Nanobody design against a tRNA-binding domain protein

The target is a tRNA-binding domain-containing protein from Actinomycetota, or possibly one domain of it.

Target sequence: MTNEQRKPDCDPTGFFDADIRVGRVLSVEEFPEARKPAYKLKADFGPVGILQTSAQITNYRPEDLKDRLVIGVVNLGRKRIAGFTSEFLVLGSYDADGLVHLLSPEDSATPGDVIG

Starting binder, a 124-residue nanobody: QVQLVESGGGLVQAGGSLRLSCAASGFPFSAYTMAWFRRAPGKEREFVAAIDPIIGRTFYTDSVKGRFTISRDHAKNTVSLQMNSLRPEDTAVYYCAADSWPGIGTDPDDWQYWGQGTRVTVSA

In silico complex, binder last:
């Protein structure tokens, strides 16, 4: 129900079927059509390609996001939100206020590296 | 197969209360955002409230804040809408909706699964 309870056990294939990669943020744009403050992002996932998404991470300044290494799930299909098509989910943790803190790999990671 | 079944609608006088319920099956309920939308006569569906699956955070359209409360019961796979201080403008068919994408918005065309609706009539 909440973050205070462990989710029920699941089949490990639920995790391993997700294609999770290191990406690098190439651009950050405002997304005024979104219900909540959000950015449109483009990110380079190396051999997977350049993908776009929207993310509610306006607690970051755009200059802190550009060129940042991020973790994304790239095989959930395409999802249209407020007229914009998202192609990946960027990963982060939620703090007590519900703000997102991005997951980042070590600096030696390269766009396209697989997360396992 | 996915099913969303609303119940609890009816006729109530202004100032009264109703509790709507939506029973969900056929999908991993705990991983989905659940929402209520409503359609007033002659209007498009509009967003009412949502509850996210990650931290249980709730969101409300401005006209219902402080009067309506969305909640979910993980054990029963139900989402509820407690509606207090009802007004004639709350008269509508209320729909339960579900979507797996985090950060899904208020545009009804973005939502994946829908119930058939339950009618709420608020008389003056």
């Amino acid at each position: 129900m909440t973050n205070e309870q462990r989710k029920p056990d699941c089949d490990p294939t639920g995790f391993f079927d997700a294609d999770i990669r290191v990406g690098r943020v190439l651009s950050v744009e405002e997304f005024p059509e979104a219900r909540k403050p959000a950015y449109k992002l483009k990110a380079d996932f190396g051999p997977v390609g350049i993908l776009q998404t929207s993310a509610q991470i306006t607690n970051y300044r755009p200059e802190d996001l550009k060129d940042r290494l991020v973790i994304g799930v790239v095989n959930l299909g395409r999802k249209r939100i407020a007229g914009f098509t998202s192609e990946f989910l960027v990963l982060g943790s939620y703090d007590a206020d519900g703000l997102v803190h991005l997951l980042s790999p070590e600096d030696s990671a390269t766009p396209g590296d697989v997360i396992g | 197969q996915v099913q969303l079944v609303e119940s609890g609608g009816g006729l109530v006088q202004a100032g009264g209360s109703l509790r709507l319920s939506c029973a969900a099956s056929g999908f991993p309920f705990s991983a989905y955002t659940m929402a209520w939308f409503r359609r007033a006569p002659g209007k498009e569906r509009e967003f009412v409230a949502a509850i996210d699956p990650i931290i249980g955070r709730t969101f409300y359209t401005d006209s219902v804040k402080g009067r309506f409360t969305i909640s979910r019961d993980h054990a029963k796979n139900t989402v509820s809408l407690q509606m207090n201080s009802l007004r004639p403008e709350d008269t509508a068919v209320y729909y339960c909706a579900a979507d797996s994408w985090p950060g899904i918005g208020t545009d009804p065309d973005d939502w994946q699964y829908w119930g058939q609706g339950t009618r709420v009539t608020v008389s003056a």

Residues are numbered sequentially along each chain, not by an antibody scheme. The site on the target spans strands and loops. It includes basic residues (Arg35, Lys36, Lys79, Arg80), hydrophobic and aromatic ones (Leu76, Ile81, Ala82, Phe88, Leu89, Tyr94), and polar or acidic ones such as Glu33, Gln56 and Asp97. The nanobody meets it mainly through its CDR2 and CDR3 loops.

Every verdict on binding here, like every structure, comes from prediction and not from measurement. Each variant is made from, and compared with, the best design so far, called the parent sequence.

1. Histidine in place of Trp101 and phenylalanine in place of Ile104, both in CDR3, bring a large predicted loss in complex formation. In the parent, Trp101 lies against target Lys79, Ile81, Ser86 and Leu89, while Ile104 only grazes Lys79 and Ile81. The variant cannot be placed reliably on the target. The smaller, more polar histidine may cover this patch poorly, though either mutation could be responsible.

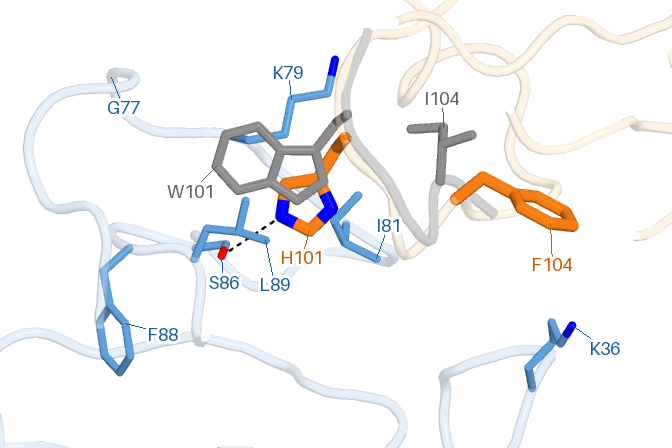
Histidine in place of Trp101 and phenylalanine in place of Ile104 near target Lys79, Ile81 and Leu89, with old side chains gray, new ones orange and target residues blue. These views use one predicted model apiece and draw its polar contacts as dashes; the description keeps to bonds found in a majority of the models.

2. With tyrosine in place of Asp99 and glutamine in place of Asp110, the complex shows severely impaired predicted binding. In the parent's CDR3, Asp99 forms a salt bridge with target Lys79. Asp110 hydrogen-bonds to that lysine through its own backbone, and also to the backbone of target Ala82. No dependable binding mode remains, plausibly because both negative charges beside the lysine are gone.

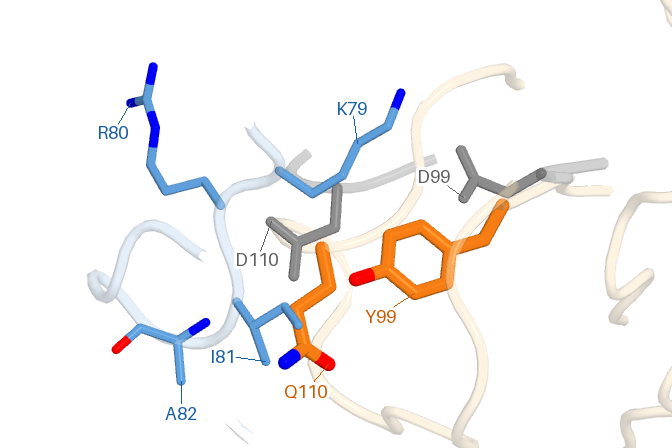
Tyrosine in place of Asp99 and glutamine in place of Asp110, beside target Lys79 through Ala82.

3. Computed affinity with aspartate in place of Trp101 and tyrosine in place of Pro102 stands far below that of the parent sequence. Both original CDR3 residues rest on target Leu89, and the variant's position is uncertain. A carboxylate is costly to bury against nonpolar surface, and losing proline may also loosen the loop.

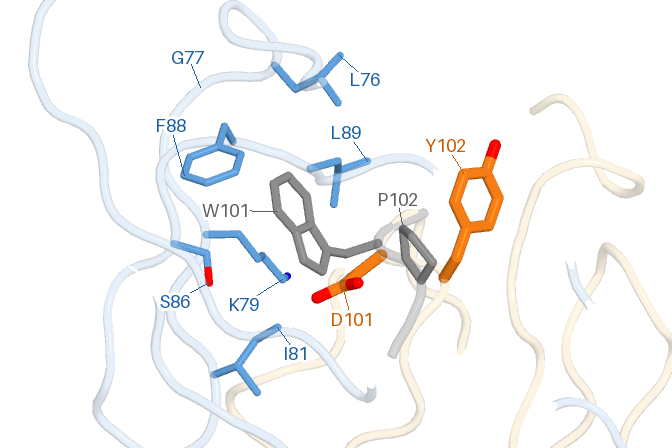
Aspartate in place of Trp101 and tyrosine in place of Pro102, overlaid on the parent's pose near target Lys79, Ile81 and Leu89.

4. For the variant with aspartate in place of Trp101 and isoleucine in place of Thr106, predicted affinity declines sharply. Thr106, in CDR3, only brushes target Arg35, whereas the tryptophan makes broad contact. No convincing complex forms, and the mutation shared with the previous variant is the likelier cause.

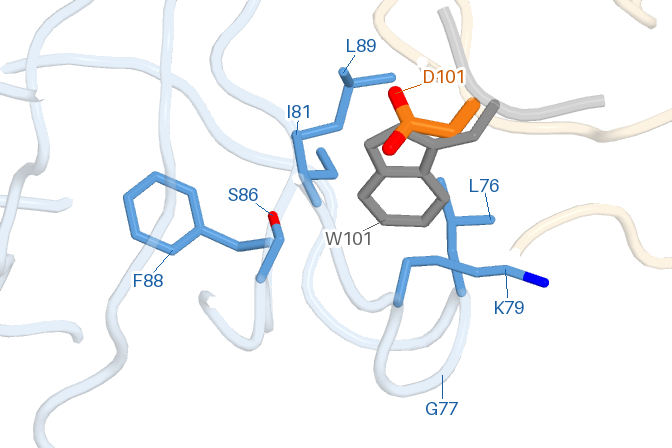
Aspartate in place of Trp101, with target Lys79, Ile81, Ser86 and Leu89.

5. The binder with lysine in place of Arg57 and glycine in place of Pro102 is predicted to grip the target far less tightly. In the parent, Arg57 of CDR2 hydrogen-bonds to the backbone of target Asp97, and Pro102 touches target Leu89. The variant has no well-defined placement despite keeping the positive charge. Glycine gives up proline's packing surface and rigidity, which may be the greater cost.

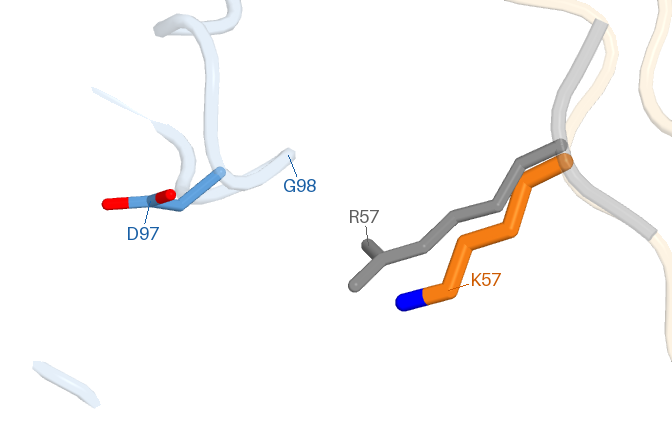
Lysine in place of Arg57, beside target Asp97 and Gly98.

6. Tryptophan in place of Ala50 and isoleucine in place of Asp110 cause a large loss in modelled complex formation. Ala50, in CDR2, has no persistent target contact, so a bulky ring there might crowd the nanobody's own loops. Isoleucine's side chain cannot reproduce the hydrogen bond from Asp110 to target Ala82. The modelled complex is too uncertain to distinguish these explanations.

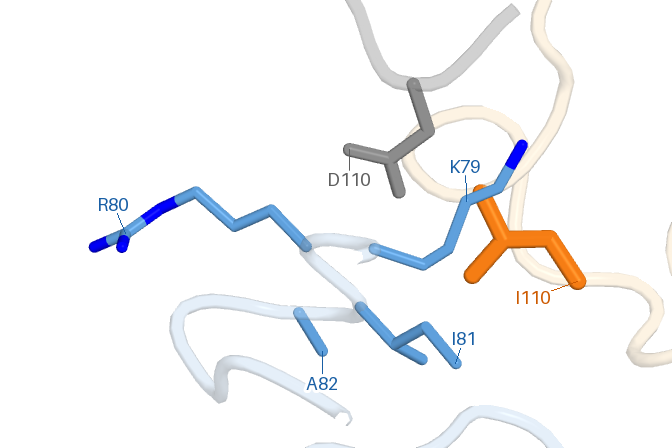
Isoleucine in place of Asp110, beside target Lys79 through Ala82.

7. With isoleucine in place of Trp101 as the only mutation, the complex shows greatly impaired predicted binding. The tryptophan's packing around target Lys79, Ile81, Ser86 and Leu89 gives way to no reliable arrangement at all. This isolates position 101 and suggests that hydrophobicity alone is insufficient: the patch seems to need the broad, flat indole ring.

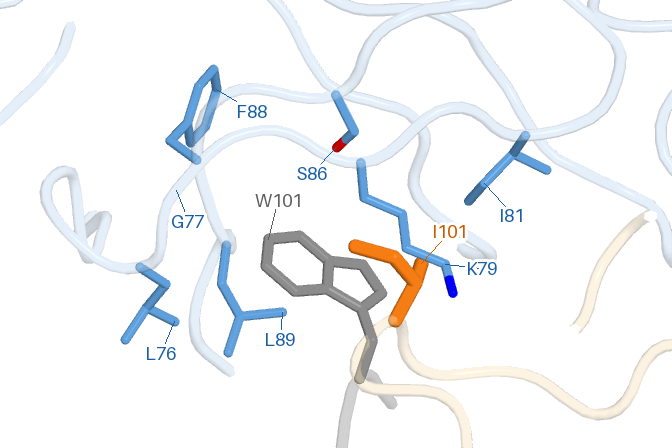
Isoleucine in place of Trp101, with target Lys79, Ile81, Ser86 and Leu89.

8. Predicted affinity with glutamine in place of Arg57 and aspartate in place of Gly103 stands above that of the parent sequence. Gln57 gives up the hydrogen bond to target Asp97 and only skims Asp97 and Gly98. In CDR3, where glycine scarcely reached target Gln56 and Ile81, Asp103 packs against Gln56 and hydrogen-bonds to it through its own backbone. That new contact may outweigh the lost one, though neither mutation is tested alone. Both are carried forward.

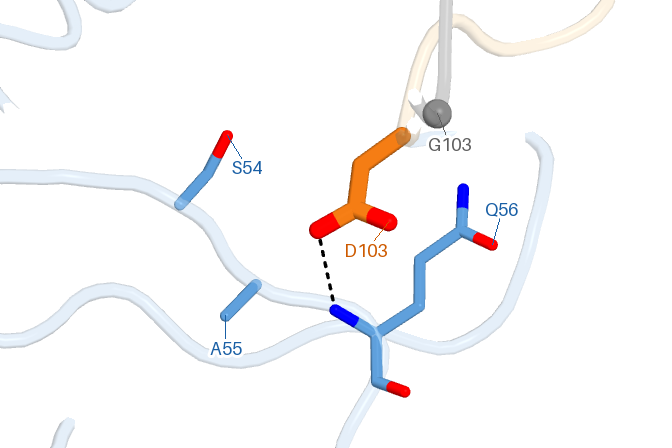
Aspartate in place of Gly103, beside target Ser54, Ala55 and Gln56.

9. For the variant with aspartate in place of Trp101 and serine in place of Asp103, computed affinity falls steeply. In this parent, Trp101 also reaches target Leu76, and Asp103 sits against target Gln56. The variant finds no trustworthy fit. Given the earlier results, losing the tryptophan is probably enough, so little can be learned about the serine.

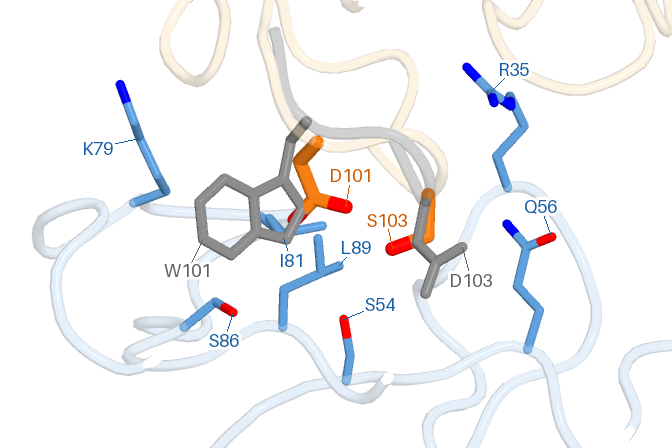
Aspartate in place of Trp101 and serine in place of Asp103, near target Gln56, Lys79, Ile81 and Leu89.

10. The binder with tyrosine in place of Asp107 is predicted to grip the target more tightly. This CDR3 aspartate made only glancing contact with target Arg35, despite their opposite charges. Tyrosine packs against target Arg35 and Ala82, and hydrogen-bonds to Arg35 and the backbone of Glu33. Its ring and hydroxyl appear to reach surface that the short aspartate could not. The mutation joins the parent sequence.

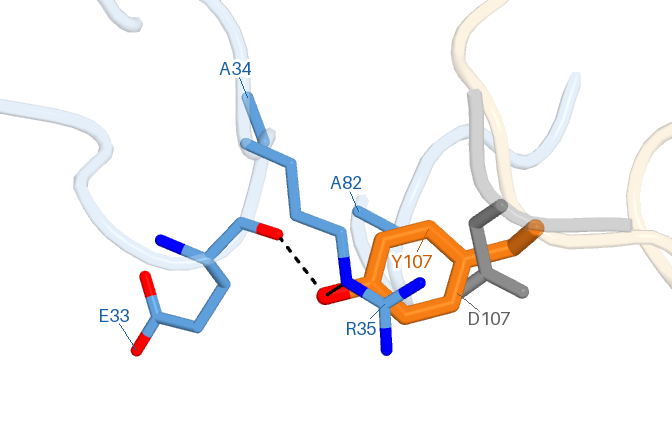
Tyrosine in place of Asp107, with target Glu33, Arg35 and Ala82.

11. Proline in place of Ile55 and serine in place of Asp99 bring a large predicted loss in complex formation. Pro55, in CDR2, keeps the contact with target Tyr94 and adds Gly98, but Ser99 loses the salt bridge to target Lys79. Binder Tyr107 also loses its hold on target Glu33 and Arg35. New contacts, from binder Asp52 and Gln57 to target Lys36 and from binder Phe59 to target Arg35, do not compensate. The salt bridge may help keep CDR3 aligned, although proline could also drive the shift.

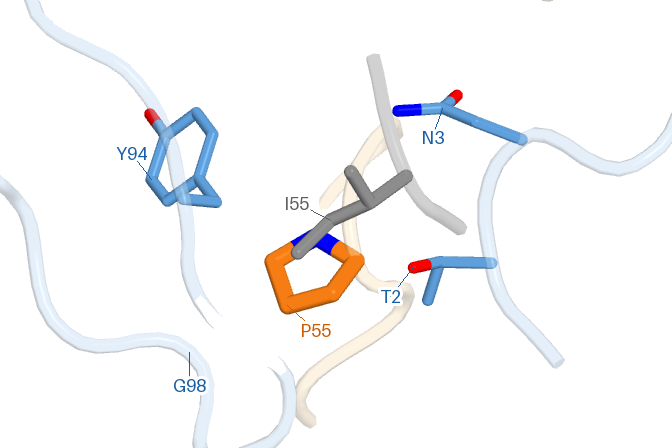
Proline in place of Ile55, near target Asn3, Tyr94 and Gly98.

12. With lysine in place of Pro53 and methionine in place of Ile55, both in CDR2, the complex shows improved predicted binding. Position 53 has no lasting target contact before or after, and methionine rests on target Tyr94 as isoleucine did. Elsewhere, binder Gln57 settles against target Gly98, and binder Ile104 gains packing with target Lys36 and a backbone hydrogen bond to Gln56. Binder Trp101 loses contact with target Ile81 and Ser86, and Tyr107 loses its hydrogen bond to target Arg35. These mixed changes do not clearly explain the gain. Both mutations are carried forward.

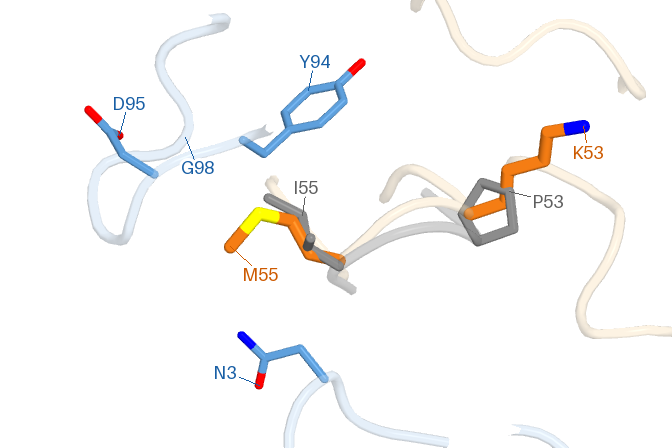
Lysine in place of Pro53 and methionine in place of Ile55, near target Tyr94, Asp95 and Gly98.

13. Computed affinity with histidine in place of Gln57 and asparagine in place of Asp103 stands below that of the parent sequence. The new residues keep the packing against target Gly98 and Gln56, respectively, and binder Tyr107 gains packing with target Arg35, so the contacts do not account for the decline. Losing a negative charge at a site rich in basic residues is one possibility.

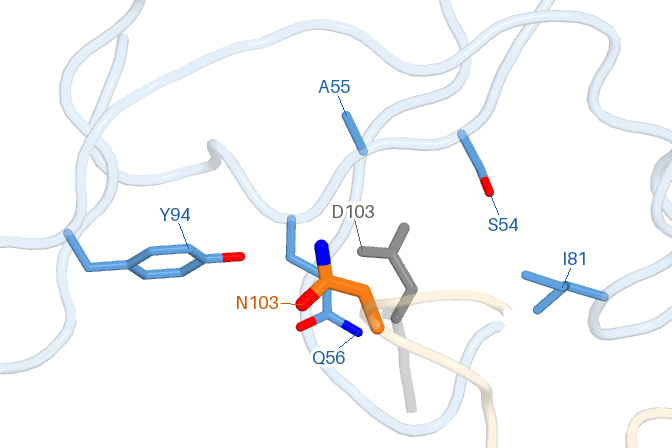
Asparagine in place of Asp103, near target Ser54, Gln56 and Ile81.

14. For the variant with leucine in place of Asp103 and asparagine in place of Gly105, predicted affinity declines. Leucine still lies against target Gln56. Position 105, also in CDR3, remains peripheral, brushing target Arg80 and Ala82 as well as Ile81. Binder Tyr107 gains packing with target Arg35, while Gln57 leaves target Gly98. A preference for charge at 103 again fits, but the second mutation leaves it unproven.

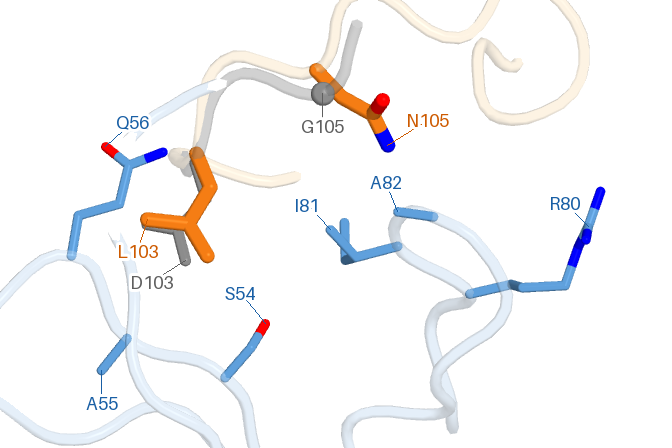
Leucine in place of Asp103 and asparagine in place of Gly105, near target Gln56, Arg80, Ile81 and Ala82.

15. The binder with valine in place of Trp101 and glycine in place of Asp109 is expected to grip the target far less tightly. The parent's tryptophan now covers target Leu76, Lys79, Phe88 and Leu89, while Asp109 in CDR3 hardly meets target Arg80. No reliable complex emerges. Valine, like isoleucine, is probably too small to stand in for the ring.

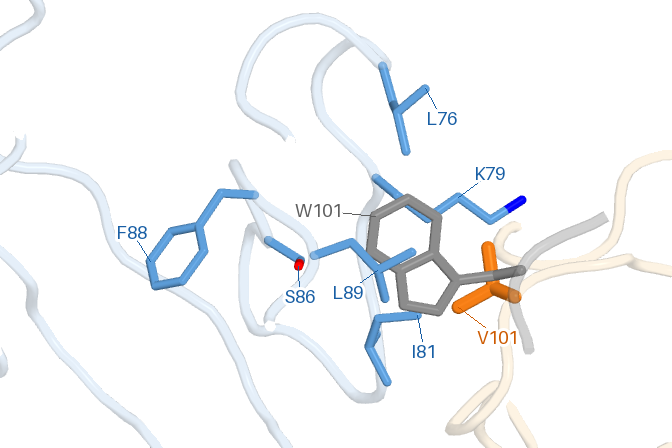
Valine in place of Trp101, with target Leu76, Lys79, Phe88 and Leu89.

16. Methionine in place of Asp110 brings a large loss in modelled complex formation. The residue's backbone still hydrogen-bonds to target Lys79, but its packing with Ile81 and its bond to the Ala82 backbone disappear. Binder Gln57 also leaves target Gly98, while Tyr107 gains packing with target Arg35. This single mutation shows that the aspartate side chain matters, probably as a short, charged hydrogen-bond acceptor.

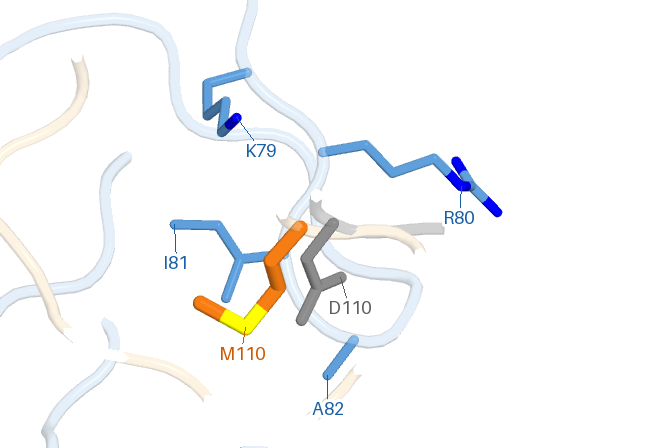
Methionine in place of Asp110, beside target Lys79 through Ala82.

17. With leucine in place of both Ile104 and Asp110, the complex shows severely impaired predicted binding. In the parent, Ile104 engages target Lys36 and Gln56, and Asp110 engages target Lys79, Ile81 and Ala82. The variant cannot be positioned with any certainty. Another nonpolar side chain at 110 is a likelier cause than the conservative change at 104.

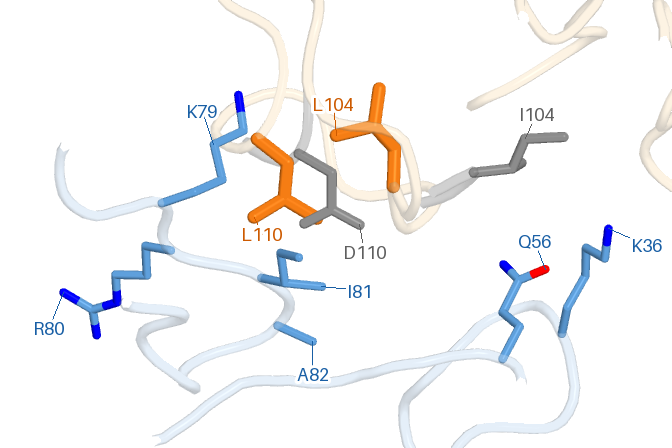
Leucine in place of both Ile104 and Asp110, near target Lys36, Gln56, Lys79 and Ala82.

18. Predicted affinity with alanine in place of Ile104 and glutamate in place of Asp110 stands far below that of the parent sequence. Glutamate preserves the aspartate's charge and contacts, but alanine loses target Lys36 and Gln56 and only grazes Ile81. Binder Gln57, Trp101 and Tyr107 lose target Gly98, Phe88 and Glu33, respectively, while Trp101 gains target Ser86 and Asp103 gains target Ser54 and Ile81. Either the lost bulk at 104 or the extra length at 110 could be displacing the loop.

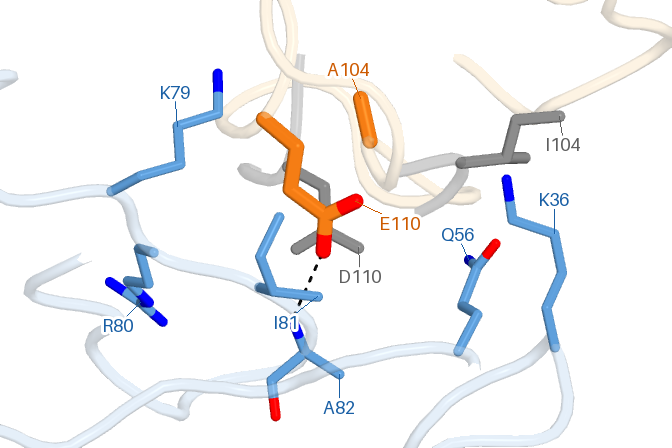
Alanine in place of Ile104 and glutamate in place of Asp110, near target Lys36, Gln56, Ile81 and Ala82.

The best design overall is variant 12. It carries lysine in place of Pro53, methionine in place of Ile55, glutamine in place of Arg57, aspartate in place of Gly103 and tyrosine in place of Asp107. Its predicted binding is far better than that of the starting nanobody, and its interface is modelled with confidence.

Final sequence: QVQLVESGGGLVQAGGSLRLSCAASGFPFSAYTMAWFRRAPGKEREFVAAIDKIMGQTFYTDSVKGRFTISRDHAKNTVSLQMNSLRPEDTAVYYCAADSWPDIGTYPDDWQYWGQGTRVTVSA

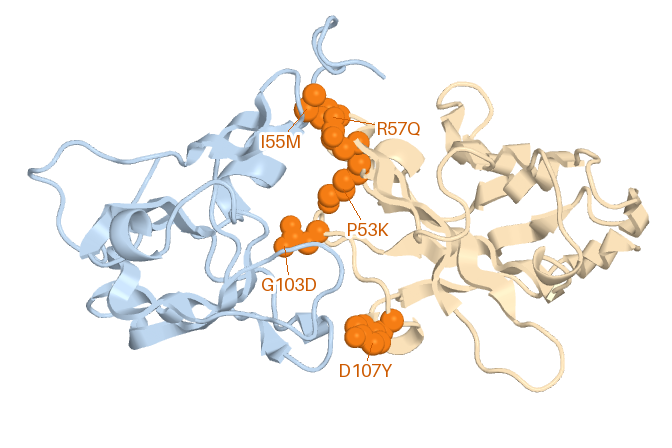
The whole final complex, with the target pale blue, the binder pale orange and side chains that differ from the start as orange spheres.

The predictions favor a binder anchored by CDR3 around target Lys79. The clearest preferences, each isolated by a single mutation, are tryptophan at 101 over the patch around target Leu89, aspartate at 110 against the backbone of target Ala82, and tyrosine at 107 reaching target Glu33 and Ala82.

Paired mutations give more tentative support to aspartate at 99 for the salt bridge to target Lys79, proline at 102 against target Leu89, aspartate at 103 beside target Gln56, and isoleucine at 104 against target Lys36. In CDR2, the favored design sets hydrophobic Ile54 and Met55 on target Tyr94, Gln57 on target Gly98 and Phe59 on target Lys36. Binder Lys53 comes with Met55 but has no steady contact of its own.

The predictions argue against smaller side chains at 101, nonpolar ones at 110 and, less certainly, removing the acids at 99 and 103. Even glutamate cannot be assumed to replace aspartate at 110. Where the CDR3 anchors are disturbed in these models, contacts gained elsewhere do not make up for it.